# Nanobody edits against a PIN domain-containing protein

The target is a PIN domain-containing protein from Ignavibacteriota.

Target sequence: MNQKTIPRFLIETDVLADHLITDSKTESYLIKLMKSGICFTSVLNASELFLLTDSQLELQRVNDVLYSIKVLGIHARYSLSVPKYKNRFNNLRDTLFYILADLNKLTIVSLKPDRFNNINVNSYHPEFIISQVF

Starting nanobody, numbered sequentially: QVQLVESGGGLVQAGGSLRLSCGASGTISSLFNIGWYRQASGKQRELVASIAGDGRIKYADSVKGRFTISRDNAKNTVYLQMNSLKPEDTAVYYCKALELTETYAGSYWGQGTQVTVSS

Backbone model:
């Protein structure tokens, strides 16, 4: 492990959603990741998370989560990178998410990391990250 | 679009048992999470138990050891086995599913089934 470099994570919506349904007695993956490095997500992920909520209590919990991490916008320049990844992903959403990670030098963290594997950006399950930090 | 139908609610004496069923239209294996919530009169809806797509199960503290959630993917059905029922378990029980894909994020609710536990 490079102890001089603080890890920088791009958190997929599935990890954020997992946090929202995690038992209060158990530290969620998100909480453990926040102890391990700097956690980012994007406006895409924030939007998806809000679409999963149905009550004021859930909305407040989503706001609390998003306030505790860094939410990145989709920069206009990201469209210039789309041709580089033509046919690598099945949809534009995953393409833009990957581009955000690539251009900001972020490690993707997802419960289903394999769809981002074998490209310039590392993608891991939270358990792998957590085991490596300790 | 996923439709959820709950069944198995009713009136039961304290200490008794009930098994709730949540039947889903379509394939539940594509769901991010599916589980049970309850709402007692005058209170907010709260999580009771859920099962994630990867099989992880979560329980509210108040039901741990008494309630068991399970899933039958072939029948597109989720069950809640409720044992050692208490009057404070009286509520409308709702099934909720979370769908999270590359093109859609949303939730679905069933209509609810009443569970009443008498002393």
């Amino acid at each position: 492990m490079n102890q001089k470099t603080i890890p920088r994570f791009l958190i997929e919506t599935d990890v954020l959603a997992d946090h929202l349904i995690t038992d209060s007695k158990t530290e969620s993956y998100l909480i453990k990741l926040m102890k391990s490095g700097i956690c980012f997500t994007s406006v895409l992920n924030a939007s998806e998370l809000f679409l999963l909520t149905d009550s004021q209590l859930e909305l407040q919990r989503v706001n609390d989560v998003l306030y505790s991490i860094k939410v990145l916008g989709i920069h206009a320049r990201y469209s210039l990178s789309v041709p580089k990844y033509k046919n690598r992903f099945n949809n534009l959403r995953d393409t833009l998410f990957y581009i955000l990670a690539d251009l900001n030098k972020l490690t993707i963290v997802s419960l289903k990391p394999d769809r981002f594997n074998n490209i310039n950006v590392n993608s891991y399950h939270p358990e792998f990250i957590i085991s490596q930090v300790f | 679009q996923v439709q959820l139908v709950e069944s198995g609610g009713g009136l039961v004496q304290a200490g008794g048992s009930l098994r709730l069923s949540c039947g889903a239209s379509g394939t539940i294996s594509s769901l991010f999470n599916i589980g049970w919530y309850r709402q007692a009169s005058g209170k907010q809806r709260e999580l009771v138990a859920s099962i994630a797509g990867d099989g992880r199960i979560k329980y509210a503290d108040s039901v741990k050891g008494r309630f068991t959630i399970s899933r039958d993917n072939a029948k597109n059905t989720v069950y809640l086995q409720m044992n050692s029922l208490k009057p404070e378990d009286t509520a409308v029980y709702y099934c909720k599913a979370l769908e999270l894909t590359e093109t859609y994020a949303g939730s679905y609710w069933g209509q609810g089934t009443q569970v009443t536990v008498s002393s």

Every structure and effect reported here is computed by prediction, not measured.

## Round 1: L100Y

With L100Y in CDR3, the binder is predicted to be a far looser partner. Leu100 rests against target Thr13 and Asp14, whereas the tyrosine variant has no reliable pose. The larger ring may not fit beside this helix.

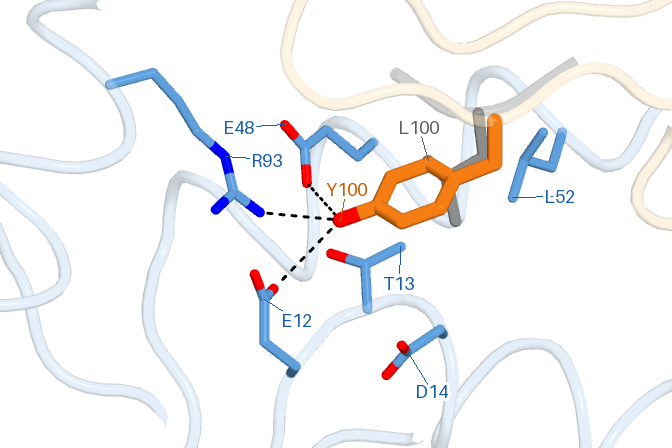
L100Y near target Thr13 and Asp14, with the old side chain gray, the new one orange and target residues blue. Here and below, any dashes link polar atoms that lie close in one sampled model; a bond that most other predictions lack is treated as absent in the text.

## Round 2: F32S

The predicted outcome for F32S in CDR1 is a large loss. Phe32 covers target Asp14, Ala17, Asp18 and Leu111, and with serine the binder cannot be placed confidently. A small polar group probably leaves this patch uncovered.

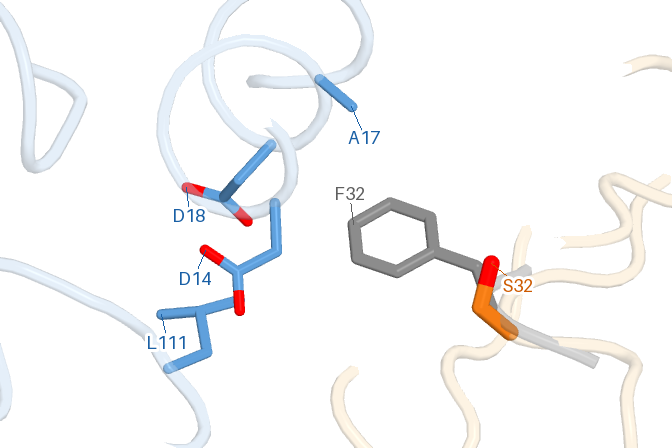
F32S laid onto the earlier pose, with target Asp14, Ala17, Asp18 and Leu111.

## Round 3: A105S

Under A105S in CDR3, predicted affinity holds steady. Serine keeps alanine's contacts with target Glu48 and Leu51 and adds a hydrogen bond to the Glu48 backbone, without evident benefit. The edit is not kept.

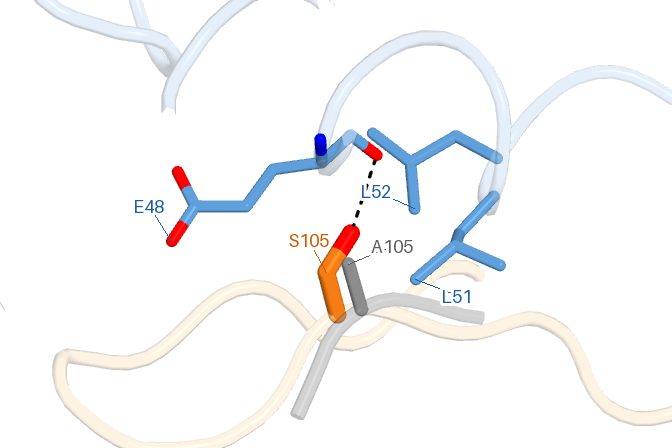
A105S with target Glu48, Leu51 and Leu52.

## Round 4: R56Y, E99M, A105V, S107D

These four edits make a much looser predicted partner, with no dependable pose. In CDR2, R56Y removes a salt bridge to target Asp18. In CDR3, S107D puts an acid where serine hydrogen bonds to target Asp54, inviting repulsion. No single edit can be blamed.

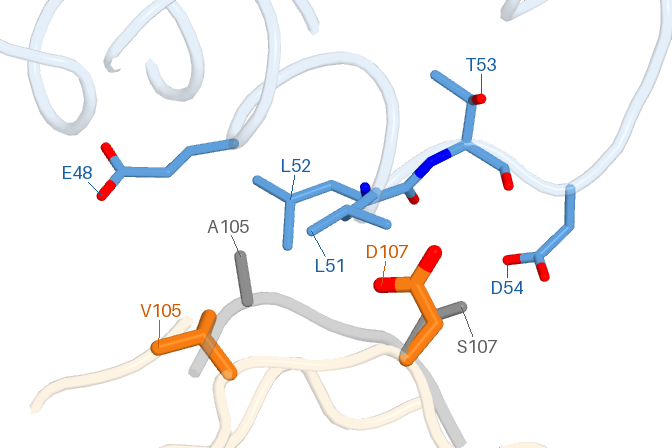
A105V and S107D laid onto the earlier pose, with target Glu48, Leu51 and Asp54.

## Round 5: N33G, S50R, Y59R, S107R

The computed result of this set is a loss. Arg107 gains a salt bridge to target Asp54, and Arg50 in CDR2 hydrogen bonds to the backbone of target Ile21. However, Gly33 in CDR1 gives up asparagine's contact with Ile21, and Arg59 finds no stable partner. The new bonds apparently do not offset the set's costs.

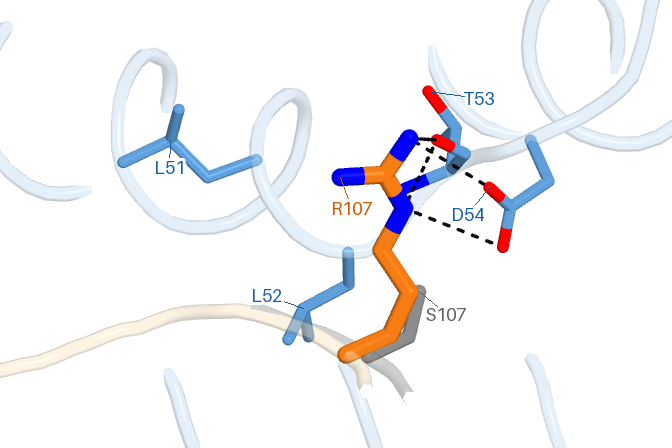
S107R with target Leu52, Thr53 and Asp54.

## Round 6: K96R

With K96R in CDR3, predicted affinity rises. Arginine keeps lysine's salt bridges to target Asp54 and Glu58 and adds a hydrogen bond to the backbone of target Leu52, probably because its guanidinium group can serve more partners. Binder Glu102 also pairs with target Arg115. This becomes the best design so far.

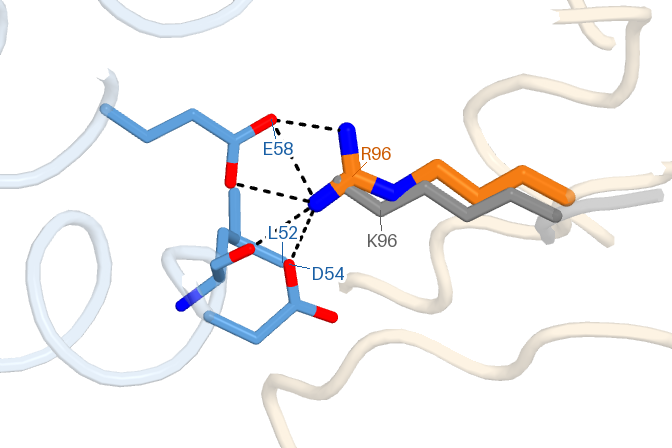
K96R with target Leu52, Asp54 and Glu58.

## Round 7: F32L, L98I, E102L, S107Q

The target is predicted to find this variant a far weaker partner, and its pose is uncertain. It gives up the Phe32 ring against target Asp14 and Ala17, and the salt bridge from Glu102 to target Arg115. The individual effects cannot be separated.

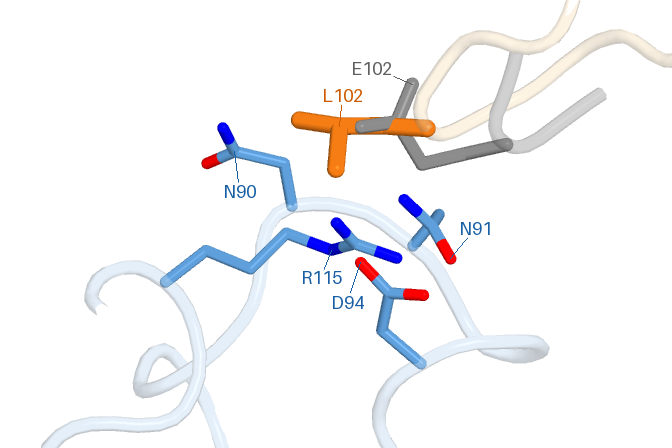
E102L with target Asn91, Asp94 and Arg115.

## Round 8: R56Y

For R56Y alone, the modelled outcome is a loss. Arg56 pairs with target Asp18, while tyrosine makes no lasting target contact. This acidic spot appears to favor a positive charge.

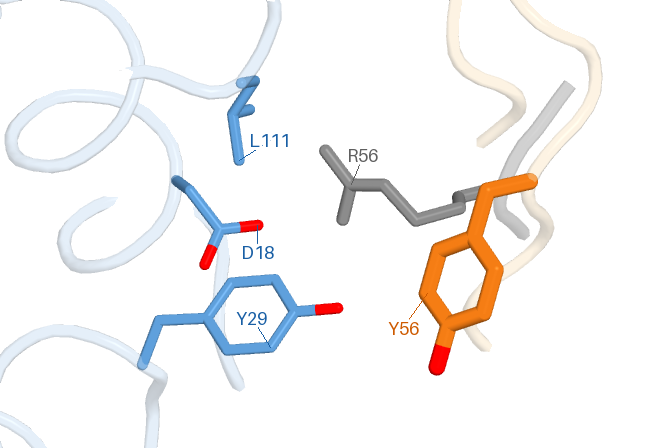
R56Y with target Asp18, Tyr29 and Leu111.

## Round 9: F32I

F32I leaves predicted affinity about level. Isoleucine touches target Asp14 but loses Ala17. Elsewhere, binder Asp54 gains a hydrogen bond to target His125 and the Glu102 salt bridge disappears. A bulky aliphatic group seems an adequate substitute, but Phe32 stays.

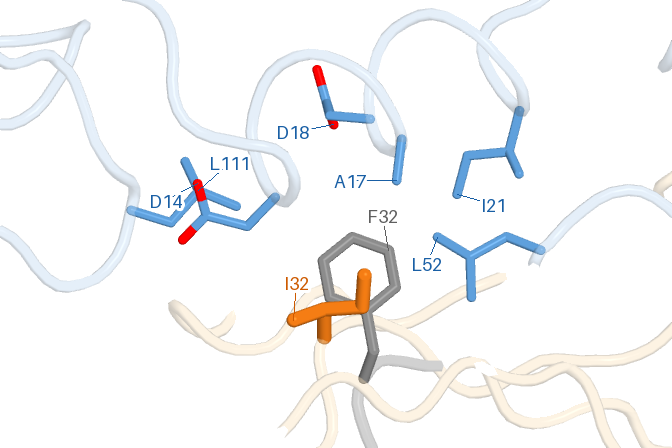
F32I with target Asp14, Ala17 and Ile21.

## Round 10: F32P

With F32P, the expected binding is far weaker. The contacts with target Asp14 and Ala17 give way to an unresolved pose. Proline offers little reach and may also distort CDR1.

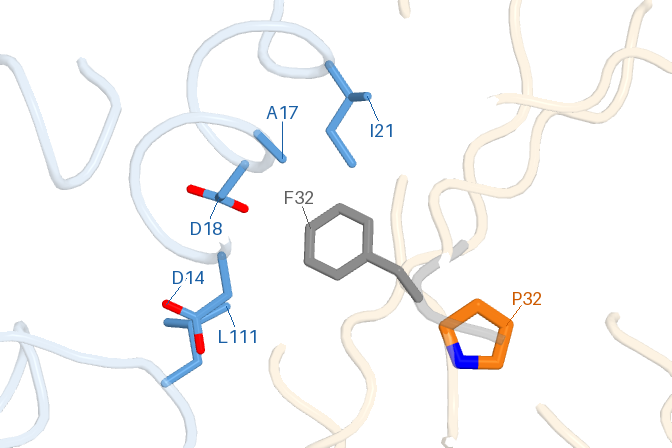
F32P with target Asp14, Ala17 and Asp18.

## Round 11: F32G, Y59K, L100I, T101N

The predicted outcome of this combination is a large loss, without a trustworthy pose. Both binder residues that lie against target Asp14 change, with Phe32 losing its side chain and Leu100 its shape. Glycine is a plausible cause given the serine result, but it is not isolated.

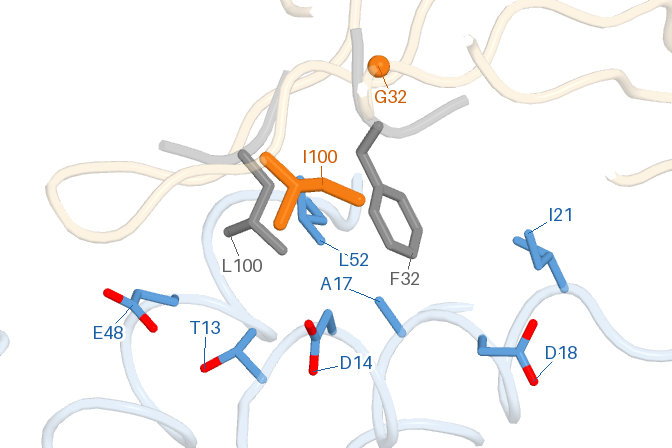
L100I and F32G laid onto the earlier pose, with target Thr13, Asp14 and Ala17.

## Round 12: I57L, K58R, E102S, S107Q

Through these four edits, predicted affinity rises. Ser102 hydrogen bonds to target Asp94, where glutamate placed a like charge, though the bridge to target Arg115 goes. Gln107 trades serine's bond to target Asp54 for one to the Thr53 backbone. In CDR2, Arg58 stays against target Ile21 and exchanges lysine's links to Asp18 and Thr22 for the Leu20 backbone, while Leu57 makes no stable contact.

Relief of repulsion at Asp94 may help, but the credit belongs to the set. All four edits enter the best design so far.

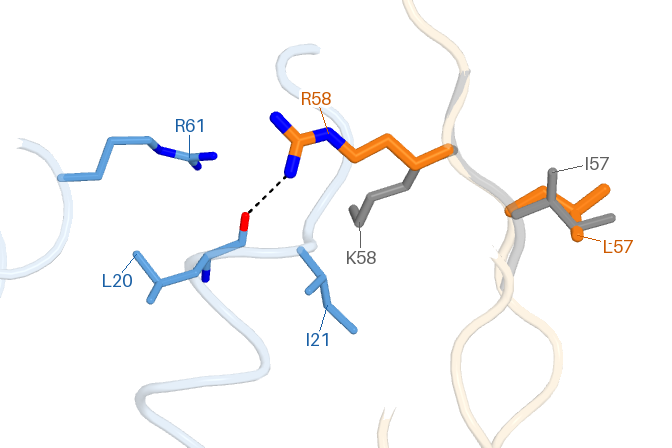
K58R and I57L, with the old binder laid onto the new pose, near target Leu20, Ile21 and Arg61.

## Round 13: N33W

Adding N33W makes the binder a tighter predicted partner. Like asparagine, tryptophan lies against target Ile21, but its broad ring probably buries more of that hydrophobic side chain. Binder Trp109, in the framework, also regains a hydrogen bond to target Asp54 that was lost in round 12. The edit is carried forward.

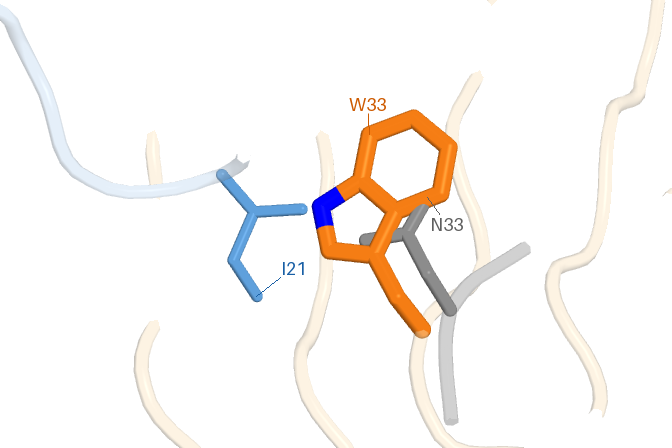
N33W with target Ile21.

## Round 14: W33Q, R96K, E99D, Q107S

Against the best design so far, the computed outcome here is a large loss. Gln33 still meets target Ile21, though with less nonpolar surface, and Lys96 loses the bond to the target Leu52 backbone. Binder Ser102 also releases target Asp94. New hydrogen bonds from Ser107 to target Leu52 and Asp54 evidently do not compensate.

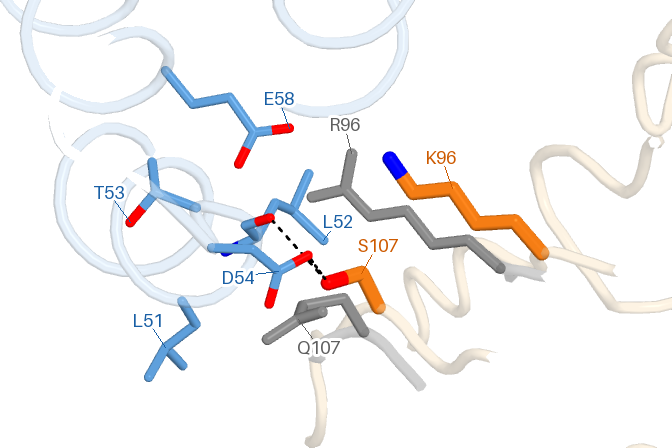
Q107S and R96K with target Leu52, Asp54 and Glu58.

## Round 15: R96K

With R96K alone, predicted affinity falls. Lysine retains the salt bridge to target Glu58 but not the hydrogen bond to the Leu52 backbone. This mirrors round 6 and suggests that charge is only part of arginine's value.

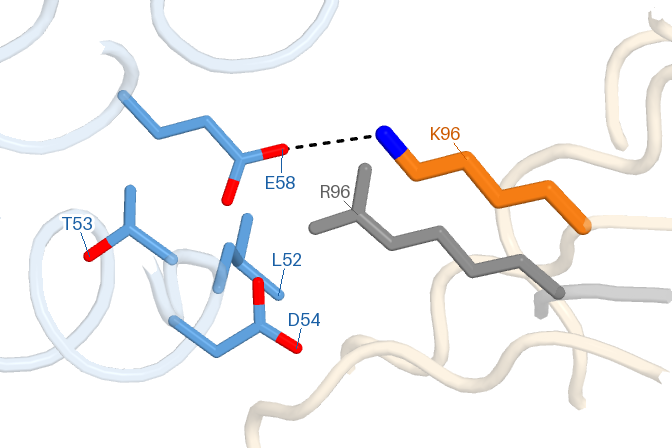
R96K with target Leu52, Asp54 and Glu58.

## Round 16: S30L, R56Y, R96P, S102G

These edits yield a far looser predicted partner that settles into no clear pose. They remove the side chains bonded to target Asp18, Glu58 and Asp94. Losing several polar anchors at once is a likely explanation.

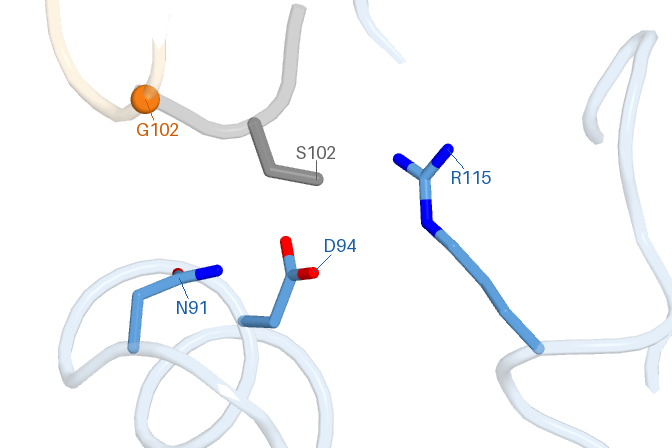
S102G laid onto the earlier pose, with target Asn91, Asp94 and Arg115.

## Round 17: A105N

The modelled outcome for A105N is a loss. Asparagine keeps alanine's contact with target Glu48 but not Leu51, and the hydrogen bonds from binder Ser102 and Trp109 vanish. Since serine is tolerated, the larger side chain may be displacing CDR3.

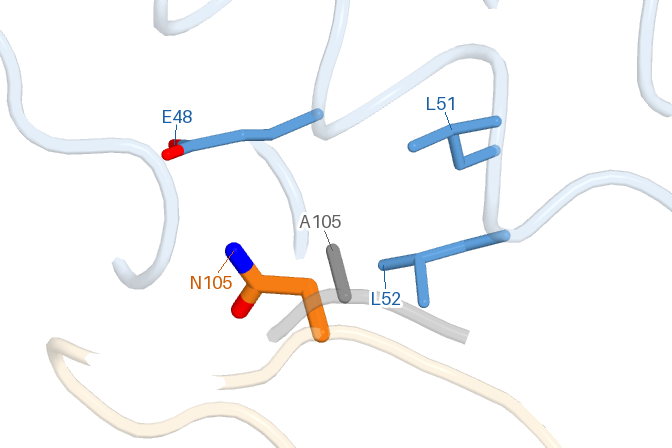
A105N with target Glu48, Leu51 and Leu52.

## Round 18: F32I, R56Y, E99D, G106A

Under this set, predicted affinity falls sharply and the pose shifts. Ile32 reaches only target Asp14, where phenylalanine also spans Ala17, Asp18, Ile21 and Leu111. Tyr56 loses the bridge to target Asp18, although binder Arg58 forms one. Asp99 and Ala106 remain peripheral. R56Y is unfavorable alone in round 8, but its share here is unknown.

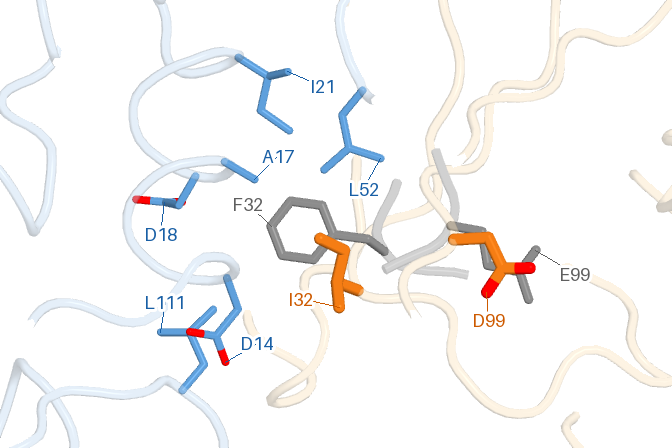
F32I and E99D with target Asp14, Ile21 and Leu52.

## The final design

The best design overall comes from round 13 and carries N33W, I57L, K58R, K96R, E102S and S107Q. Its interface is modelled with confidence, and its predicted binding is far better than that of the starting nanobody.

Final sequence: QVQLVESGGGLVQAGGSLRLSCGASGTISSLFWIGWYRQASGKQRELVASIAGDGRLRYADSVKGRFTISRDNAKNTVYLQMNSLKPEDTAVYYCRALELTSTYAGQYWGQGTQVTVSS

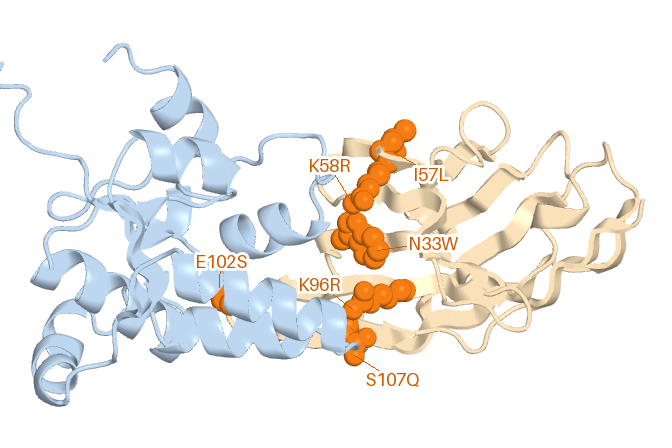
The final complex, with the target pale blue, the binder pale orange and side chains that differ from the start as orange spheres.

## What the target wants from a binder

The predictions favor hydrophobic cover for the target helix running from Thr13 to Ile21. Binder position 32 needs a bulky nonpolar side chain, with phenylalanine covering most and isoleucine tolerated in one background. Tryptophan suits position 33 and leucine suits 100.

They also favor arginines facing the target's acids, with Arg56 at target Asp18 and Arg96 at target Glu58 and the Leu52 backbone. Binder position 105 does best when small, as alanine or serine, against target Glu48 and Leu51. Binder Ser102 at target Asp94, and Gln107 and Trp109 at target Asp54, complete the CDR3 side, although none is tested alone.

The substitutions to avoid, by these predictions, are serine or proline at 32, tyrosine at 56 or 100, lysine at 96 and asparagine at 105. An added hydrogen bond or salt bridge does not by itself ensure a predicted gain.